# Mutating an antibody Fv against a DUF4168 domain-containing protein

Target, a DUF4168 domain-containing protein from Idiomarinaceae: MKRTMIASLMAAMFATAPALAQQSEADQQAAAQAQMEQMANAEITDEHIEKFVVALDEIETINESFVAQLESVESQEEAQQLQIEAQREMVSAVEEAGLSVEEYNTVAYRMQSDPEIRDAVEAEREEQESDS

Starting Fv: VH: QVQLQQSDAELVKPGASVKISCKASGYSISMLKMHWVKQKPEQGLEWIGYILPISGKIKYNEKFKGKATLTADKSSSTAYMQLNSLTSEDSAVYFCKMGAGAYWGQGTTLTVSS VL: DIVMTQSQKFMSTSLGNRVSVTCKASQNVGNRLAWFQQKPGQSPKTLIYSASKRVSGVPDRFTGSGSGTDFTLTINNVQSEDLAEYFCQQNGSVPNTFGGGTKLEIK

Structure prediction before any mutation:
Amino acid sequence: MKRTMIASLMAAMFATAPALAQQSEADQQAAAQAQMEQMANAEITDEHIEKFVVALDEIETINESFVAQLESVESQEEAQQLQIEAQREMVSAVEEAGLSVEEYNTVAYRMQSDPEIRDAVEAEREEQESDS
Amino acid sequence: QVQLQQSDAELVKPGASVKISCKASGYSISMLKMHWVKQKPEQGLEWIGYILPISGKIKYNEKFKGKATLTADKSSSTAYMQLNSLTSEDSAVYFCKMGAGAYWGQGTTLTVSS
Amino acid sequence: DIVMTQSQKFMSTSLGNRVSVTCKASQNVGNRLAWFQQKPGQSPKTLIYSASKRVSGVPDRFTGSGSGTDFTLTINNVQSEDLAEYFCQQNGSVPNTFGGGTKLEIK
């Protein structure tokens, strides 16, 4: 189902910022490993999943608009500016849904390996769709 | 700067198929349209179509629909154009062009001959 | 299809002169017009996009103007390396279409 693929693409757009750019390569690798371990072990609640689905629906809309705008882009600089703007909108959508970017990325990361999380997200998407 | 390197010239028989490649070097760019253009000797330029690799969206000139098939591989930054059921009318130089065309490939000469 | 007409197939000039290459679209294309230079045996090179935006590295003696249906590429202070064929192309409507070209000769 393309929903899983879309969620993975959105997580890739929130890929870790290089907050460690002034550290050695070994230190940067250790920090990335620690972050992945934190996400692997984090508690994910029903509230996290409800908010994640709200954010994901808006992020999908933002991504569709971004891709459509690329059809009229002529230069690499224009494409990069649109990408930066879309990323800002996605961060805003996550925060307006009531999640930090870290919390959003944690759910997206766990969906890759945890079928219970994938099933919970899918069930929540169906519930929110029927309530609208 | 981005450079577009196209595959080598082809000499083929009528009825064959050929797949021309266009590799972008220097960057792994998926957010710009890759266009394909045909030029026959002493004739004008014809636009074949484009692919936008990030979405996979493709637009063809109707004249080339069924003749040309556009694909792209984002991981290798390579676009492809396959030409099917070749005839002598397909003999031409084929160019790839990225975006506004600041980046053109060097051209691939296709000769279809008995 | 939008027909792009370059009414002058050949133009001849002297070094240092100003020349204008014209291009007319059969329908309004807004500013969705590009100009290309092609020398014999070479791939095209884009000079101008979006009617008037110069590609980085293109000399400022090349300027594009016009909108809608009437477009002009102006070459000021023509140099010997400007000996080439010049094409316009619209990219506001599918299929994108090219003009027939204008060959610039330098006496």
């Amino acid at each position: 189902m393309k929903r899983t693929m879309i969620a993975s693409l959105m997580a890739a757009m929130f890929a870790t910022a290089p907050a460690l750019a002034q550290q050695s390569e070994a230190d940067q690798q250790a920090a990335a490993q620690a972050q992945m371990e934190q996400m692997a072990n984090a508690e994910i609640t029903d509230e996290h999943i409800e908010k994640f689905v709200v954010a994901l629906d808006e992020i999908e809309t933002i991504n569709e608009s971004f891709v459509a705008q690329l059809e009229s882009v002529e230069s690499q600089e224009e494409a990069q500016q649109l990408q930066i703007e879309a990323q800002r909108e996605m961060v805003s959508a996550v925060e307006e849904a009531g999640l930090s970017v870290e919390e959003y990325n944690t759910v997206a990361y766990r969906m890759q390996s945890d079928p219970e999380i994938r099933d919970a997200v899918e069930a929540e998407r169906e519930e929110q769709e029927s309530d609208s | 700067q981005v450079q577009l390197q196209q595959s080598d010239a082809e000499l083929v028989k009528p009825g064959a198929s050929v797949k021309i490649s266009c590799k972008a070097s220097g960057y792994s760019i998926s957010m710009l349209k890759m266009h394909w253009v045909k030029q026959k000797p002493e004739q004008g330029l014809e636009w074949i179509g484009y692919i936008l690799p990030i979405s996979g969206k493709i637009k063809y000139n109707e004249k080339f629909k069924g003749k040309a098939t556009l694909t792209a591989d984002k991981s290798s930054s390579t676009a492809y154009m396959q030409l099917n059921s070749l005839t002598s009318e397909d003999s031409a130089v084929y160019f790839c062009k990225m975006g506004a065309g600041a980046y053109w490939g060097q051209g691939t000469t296709l000769t279809v001959s008995s | 299809d939008i027909v792009m007409t370059q009414s002058q197939k050949f133009m001849s000039t002297s070094l240092g002169n100003r020349v204008s290459v014209t291009c007319k679209a059969s329908q309004n294309v807004g500013n969705r017009l590009a100009w290309f230079q092609q020398k014999p045996g070479q791939s095209p090179k884009t000079l101008i996009y979006s009617a008037s935006k110069r590609v980085s590295g293109v000399p400022d003696r090349f300027t594009g103007s016009g909108s809608g249906t009437d477009f002009t590429l102006t070459i000021n202070n023509v140099q010997s390396e400007d000996l080439a064929e010049y094409f316009c192309q619209q990219n506001g409507s599918v299929p994108n279409t090219f003009g027939g070209g204008t060959k610039l000769e330098i006496k």

The site centred on a short target loop, V73 to S75, between a helix bearing L70 and E71 and another beginning at Q76. Heavy M31, L52 and I54 lay against L70, heavy K33 and K57 met E71, and heavy A100 joined light R32, Y49 and N91 around E74.

Nothing here was measured: all structures and effects are predictions. Numbering runs sequentially along each chain. Residues marked heavy or light are the antibody's, and the rest are the target's. Each variant was compared with the template, the best design up to then.

## 1. Heavy L32Y/K57S/G99L

Heavy L32Y/K57S/G99L was predicted to improve binding and became the template. In CDR-H3, leucine packed against S75 and Q76, where glycine had only grazed E74. The CDR-H1 tyrosine kept the Q76 contact and exchanged S75 for A79, while in CDR-H2 serine replaced a salt bridge to E71 with a hydrogen bond. Heavy Y27 and Y50 also gained hydrogen bonds, to Q76 and E71 respectively. Fuller coverage of the loop plausibly helped, though no mutation could be credited alone.

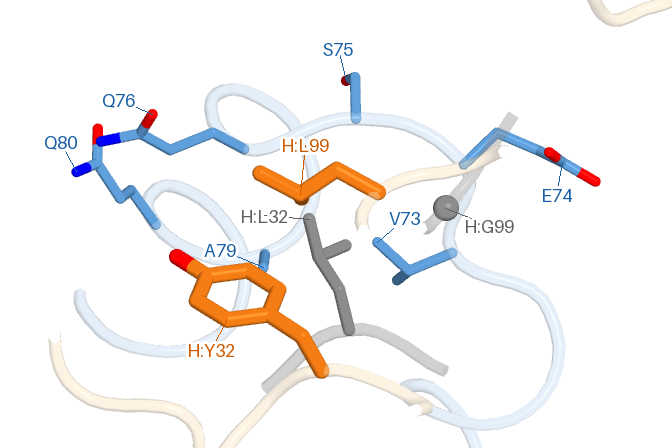
Heavy L32Y and G99L near S75, Q76 and A79, with old side chains gray, new ones orange and target residues blue. Dashes in these pictures mark polar contacts in a single prediction; some don't hold up in repeat predictions, and the text doesn't count them.

## 2. Heavy I54F

With heavy I54F, predicted binding was weaker. The ring extended this CDR-H2 position's reach from L70 to F66 and V67, and heavy S55 gained V67, while heavy Y27 lost its hydrogen bond to Q76. An aromatic group would seem suited to this hydrophobic helix face, so the contacts offered no clear explanation.

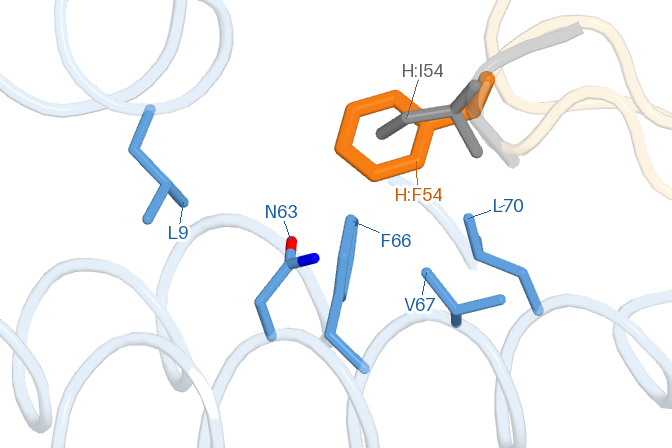
Heavy I54F beside F66, V67 and L70.

## 3. Heavy K33L/Y50L/I54V

Heavy K33L/Y50L/I54V came out far behind in the prediction, with no reliable placement on the target. Heavy K33 had hydrogen-bonded to the E71 backbone and heavy Y50 to the same glutamate, which leucine side chains cannot do. Valine also shortened the residue facing L70. Stripping polar partners from E71 was a likely cause, but was not isolated.

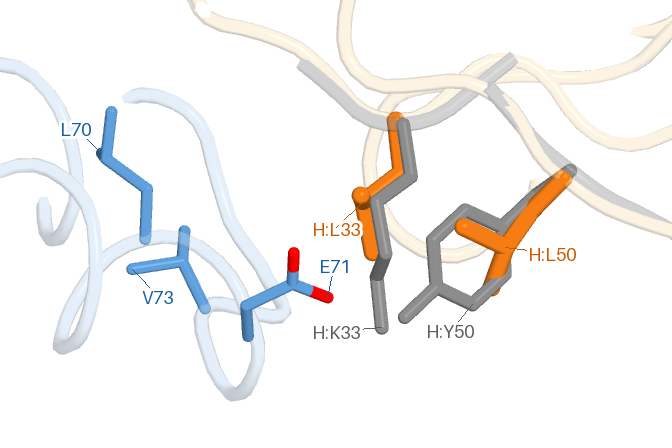
Heavy K33L and Y50L near E71, with the variant laid onto the template's pose.

## 4. Heavy Y27L/Y50I/L99T

Heavy Y27L/Y50I/L99T was predicted to be deleterious. Leucine still touched Q76 without the tyrosine's hydrogen bond, isoleucine lost hold of E71, and threonine packed against E74 instead of S75 and Q76. Heavy A100 shifted from E74 to Q76, and heavy K33 gained a bond to the V73 backbone. These rearrangements apparently did not make up for the losses.

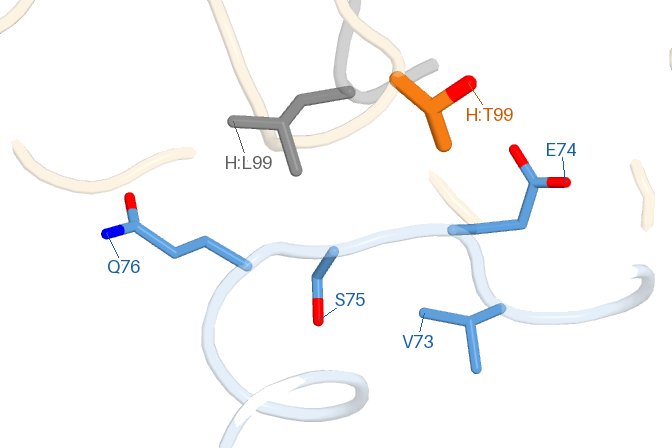
Heavy L99T beside the target stretch from V73 to Q76.

## 5. Light Y49F

Light Y49F was predicted to impair binding severely, leaving the complex without a dependable pose. This framework tyrosine had packed against E74, and the mutation removed only its hydroxyl. A polar tip may suit these acidic surroundings, but packing alone did not explain so large an effect.

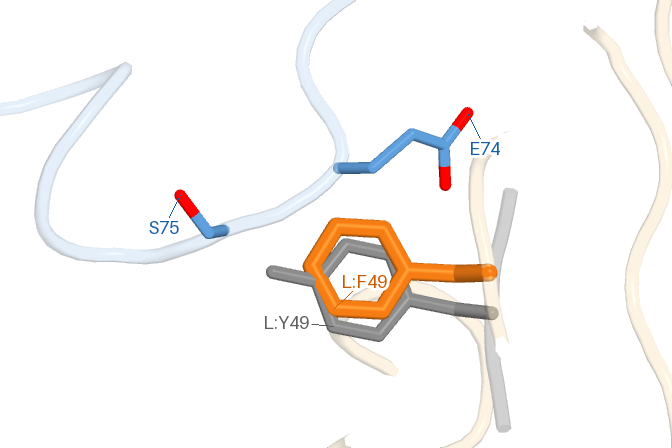
Light Y49F next to E74 and S75.

## 6. Heavy Y50W/S55N/S57D

Predicted binding was weaker for heavy Y50W/S55N/S57D. Tryptophan still lay against E71 but lacked the tyrosine's hydrogen bond, and aspartate put a negative charge where serine had bonded to that glutamate. Asparagine settled against V67, which serine had only brushed, and heavy L52 lost contact with E71. Charge repulsion and lost hydrogen bonds probably both contributed.

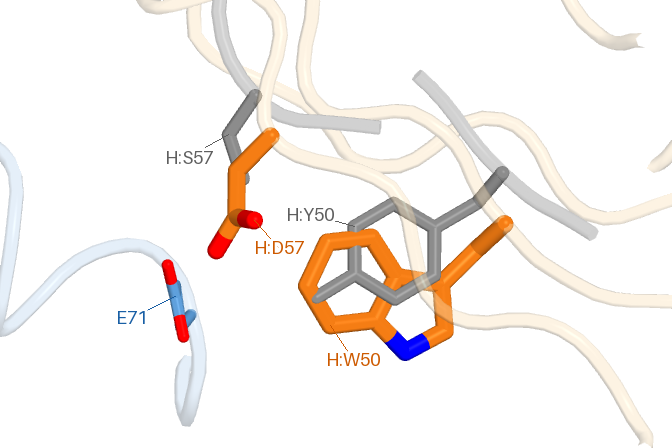
Heavy Y50W and S57D around E71.

## 7. Heavy L52S

The single mutation heavy L52S was predicted to be highly damaging, and no convincing binding mode remained. This CDR-H2 leucine had rested on L70 and E71. Serine is small and polar, so it probably could not cover that stretch of helix.

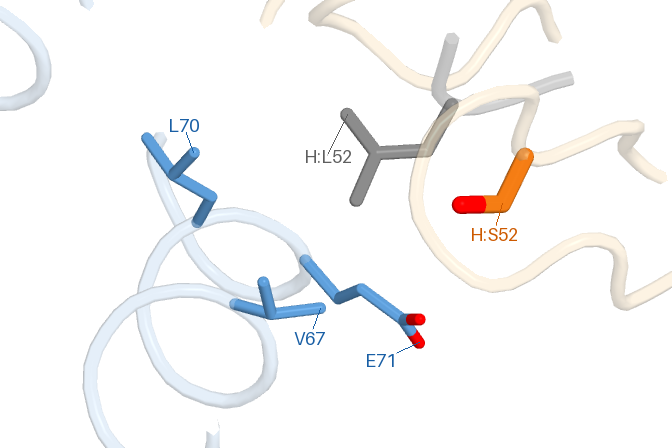
Heavy L52S facing V67, L70 and E71.

## 8. Heavy M31F/Y32W/I54K

Heavy M31F/Y32W/I54K fell far behind in the prediction and could not be placed with confidence. The methionine had fitted against L70, A79 and Q83, the tyrosine against Q76 and A79, and the isoleucine against L70. Bulkier rings may have crowded CDR-H1, or lysine may have been unwelcome on a hydrophobic surface; this variant could not distinguish the two.

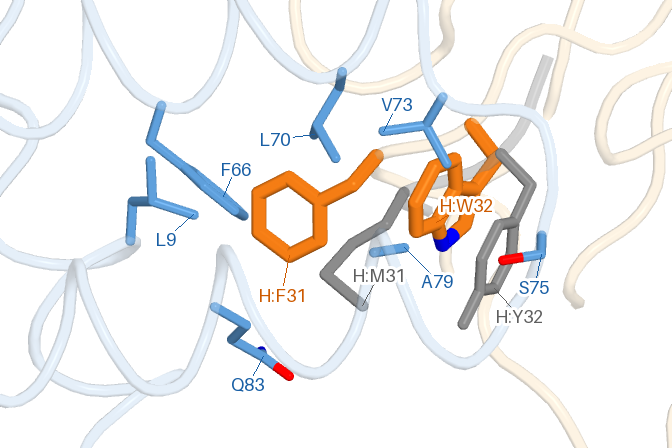
Heavy M31F and Y32W near L70, A79 and Q83, with the variant superimposed on the template's pose.

## 9. Heavy Y27T/L52M and light R32Y

For heavy Y27T/L52M with light R32Y, predicted binding was much weaker, and the pose became uncertain. Light R32, in CDR-L1, had formed a salt bridge with E74 and a hydrogen bond to the S72 backbone. Tyrosine could not supply that charge, a plausible cost. However, the residues meeting Q76 (heavy Y27) and L70 and E71 (heavy L52) changed too.

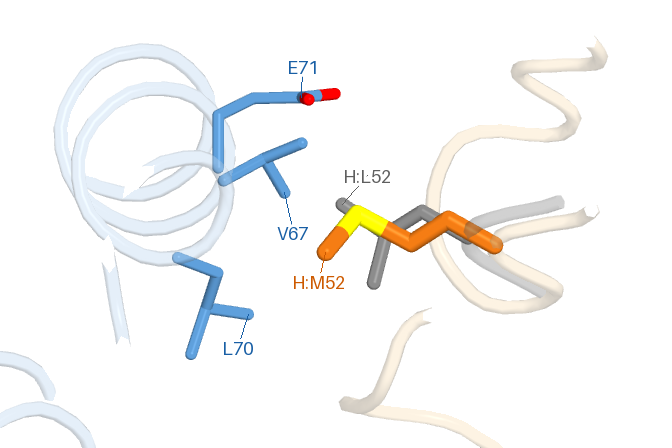
Heavy L52M alongside V67, L70 and E71.

## 10. Heavy Y27M

Heavy Y27M was predicted to be beneficial and was carried into the template. Methionine kept the CDR-H1 packing against Q76 and gave up the tyrosine's hydrogen bond. That bond was evidently dispensable, which made its loss an unlikely explanation for variants 2 and 4. The contacts did not reveal the source of the gain.

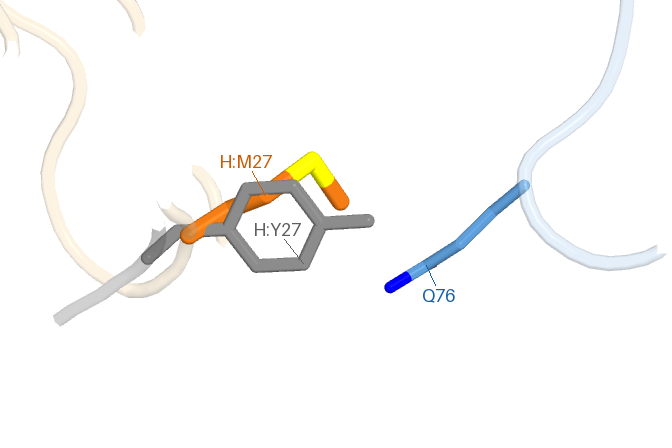
Heavy Y27M beside Q76.

## 11. Heavy A102D

Heavy A102D was predicted to be neutral, so the template kept alanine. Neither residue made a persistent target contact from this CDR-H3 position, which may be why added negative charge was tolerated near an acidic site. Heavy M31 gained packing against A79 and heavy A100 a backbone hydrogen bond with E74, without net benefit.

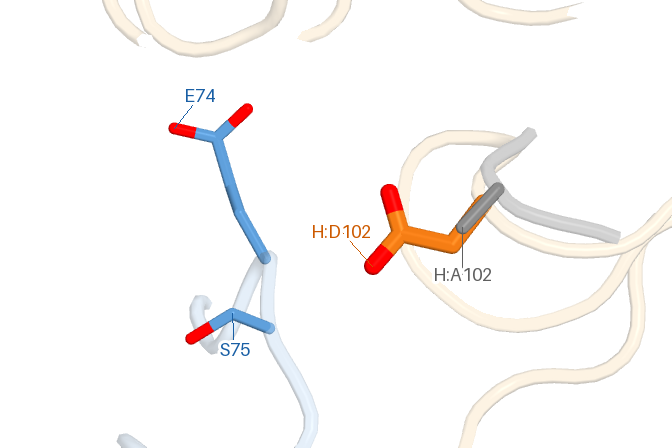
Heavy A102D near E74 and S75.

## 12. Heavy L99T and light R32S/Y49R

Heavy L99T with light R32S/Y49R was predicted to impair binding. Threonine again traded S75 and Q76 for E74, and serine lost the arginine's hold on S72 and E74. Light R49 kept S75, dropped E74 and paired with E78, while light K53 lost its own salt bridge there. Light S50 also lost its hydrogen bond to E74. A new bridge from heavy K33 to E74 apparently could not offset the light chain's loosened grip.

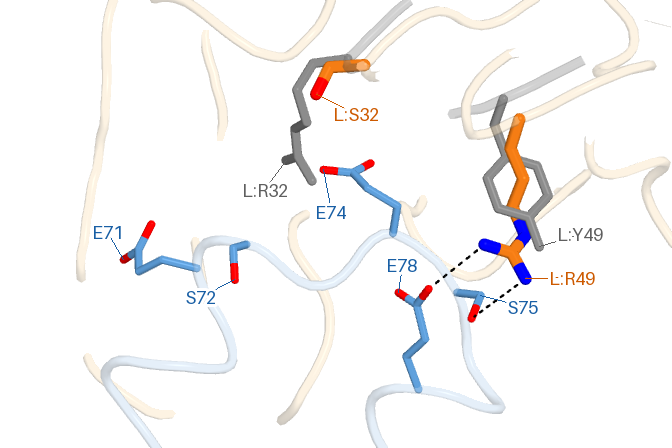
Light Y49R and R32S around S72, E74, S75 and E78.

## 13. Heavy I54W/A100T/A102D

Heavy I54W/A100T/A102D came out ahead in the prediction and became the template. Where isoleucine had only skimmed the helix, tryptophan packed against F66 and L70, reached L9, A12 and M13 on the N-terminal helix, and hydrogen-bonded to N63. Threonine added side-chain and backbone hydrogen bonds to alanine's packing against E74, and aspartate now bonded to the Q76 backbone. Heavy L99 spread onto V73 and E74, heavy S55 met V67, and heavy M31 left L70.

Tryptophan's greater reach and its NH group might explain the contrast with phenylalanine, but it was never tested alone. The aspartate, neutral by itself, may have depended on its new neighbours.

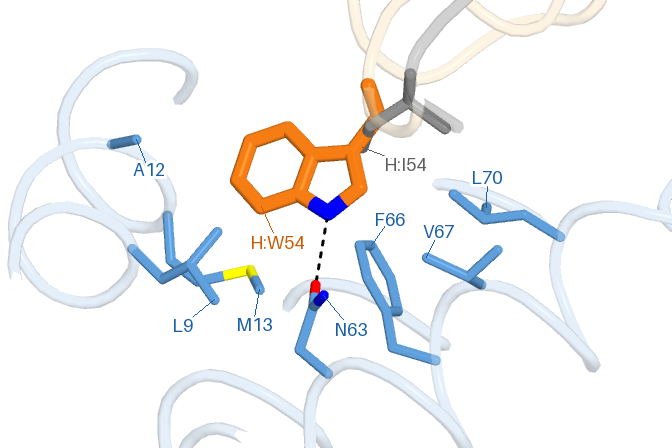
Heavy I54W among L9, A12, M13, N63, F66 and L70.

## 14. Heavy L99G

Reverting with heavy L99G was predicted to be strongly deleterious, and the Fv no longer had a well-defined pose. Leucine had covered V73 through Q76; glycine removed that packing and probably loosened CDR-H3. The starting Fv had managed with glycine, suggesting that the remodelled interface had come to rely on leucine.

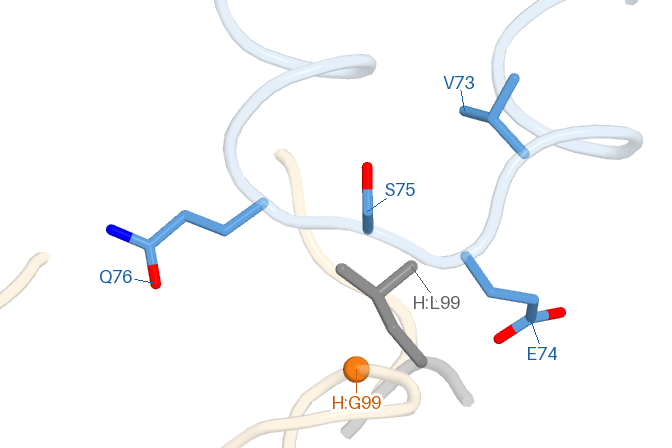
Heavy L99G opposite V73, E74, S75 and Q76.

## 15. Heavy M27F

Heavy M27F was predicted to be tolerated without gain, and methionine stayed. By now it made only glancing contact with Q76, and phenylalanine made no lasting contact, consistent with a position at the rim of the interface.

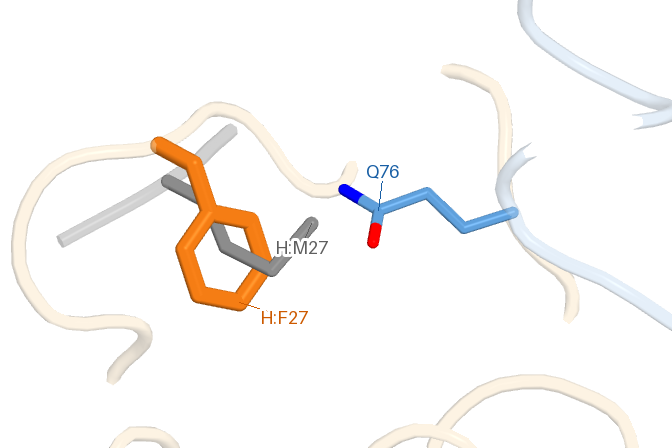
Heavy M27F near Q76.

## The final design

Variant 13 was the best overall, with a confidently modelled interface and far stronger predicted binding than the start. It carried heavy Y27M/L32Y/I54W/K57S/G99L/A100T/A102D and an unchanged light chain.

Final Fv: VH: QVQLQQSDAELVKPGASVKISCKASGMSISMYKMHWVKQKPEQGLEWIGYILPWSGSIKYNEKFKGKATLTADKSSSTAYMQLNSLTSEDSAVYFCKMLTGDYWGQGTTLTVSS VL: DIVMTQSQKFMSTSLGNRVSVTCKASQNVGNRLAWFQQKPGQSPKTLIYSASKRVSGVPDRFTGSGSGTDFTLTINNVQSEDLAEYFCQQNGSVPNTFGGGTKLEIK

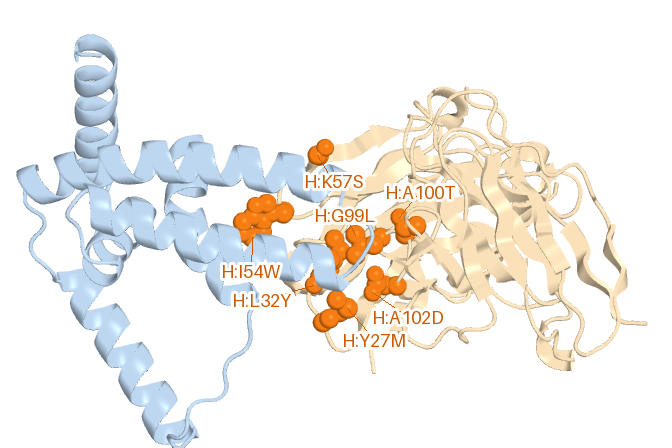
The final complex, target pale blue and Fv pale orange, with side chains that differ from the start as orange spheres.

## What the target wants

The predictions favor polar partners for the two central glutamates. E71 was held by hydrogen bonds from heavy K33, Y50 and S57. E74 took a salt bridge from light R32, hydrogen bonds from heavy T100, the heavy G101 backbone and light S50 and N91, and packing from light Y49. Nearby, light K53 paired with E78 and heavy D102 bonded to the Q76 backbone.

Around this core, they favor well-fitted hydrophobic side chains: heavy L52 on L70 and E71, heavy L99 along the loop, heavy Y32 on Q76 and A79, heavy M31 on T16, F66 and Q83, and heavy W54 spanning the N-terminal helix and F66. Heavy position 27 needed no hydrogen bond.

The clearest things to avoid, each computed as a single mutation, are serine at heavy 52, glycine at heavy 99 and phenylalanine at light 49 or heavy 54. Combined mutations also argue, less firmly, against removing the partners of E71 or E74, placing an acid beside E71, or enlarging heavy 31 and 32.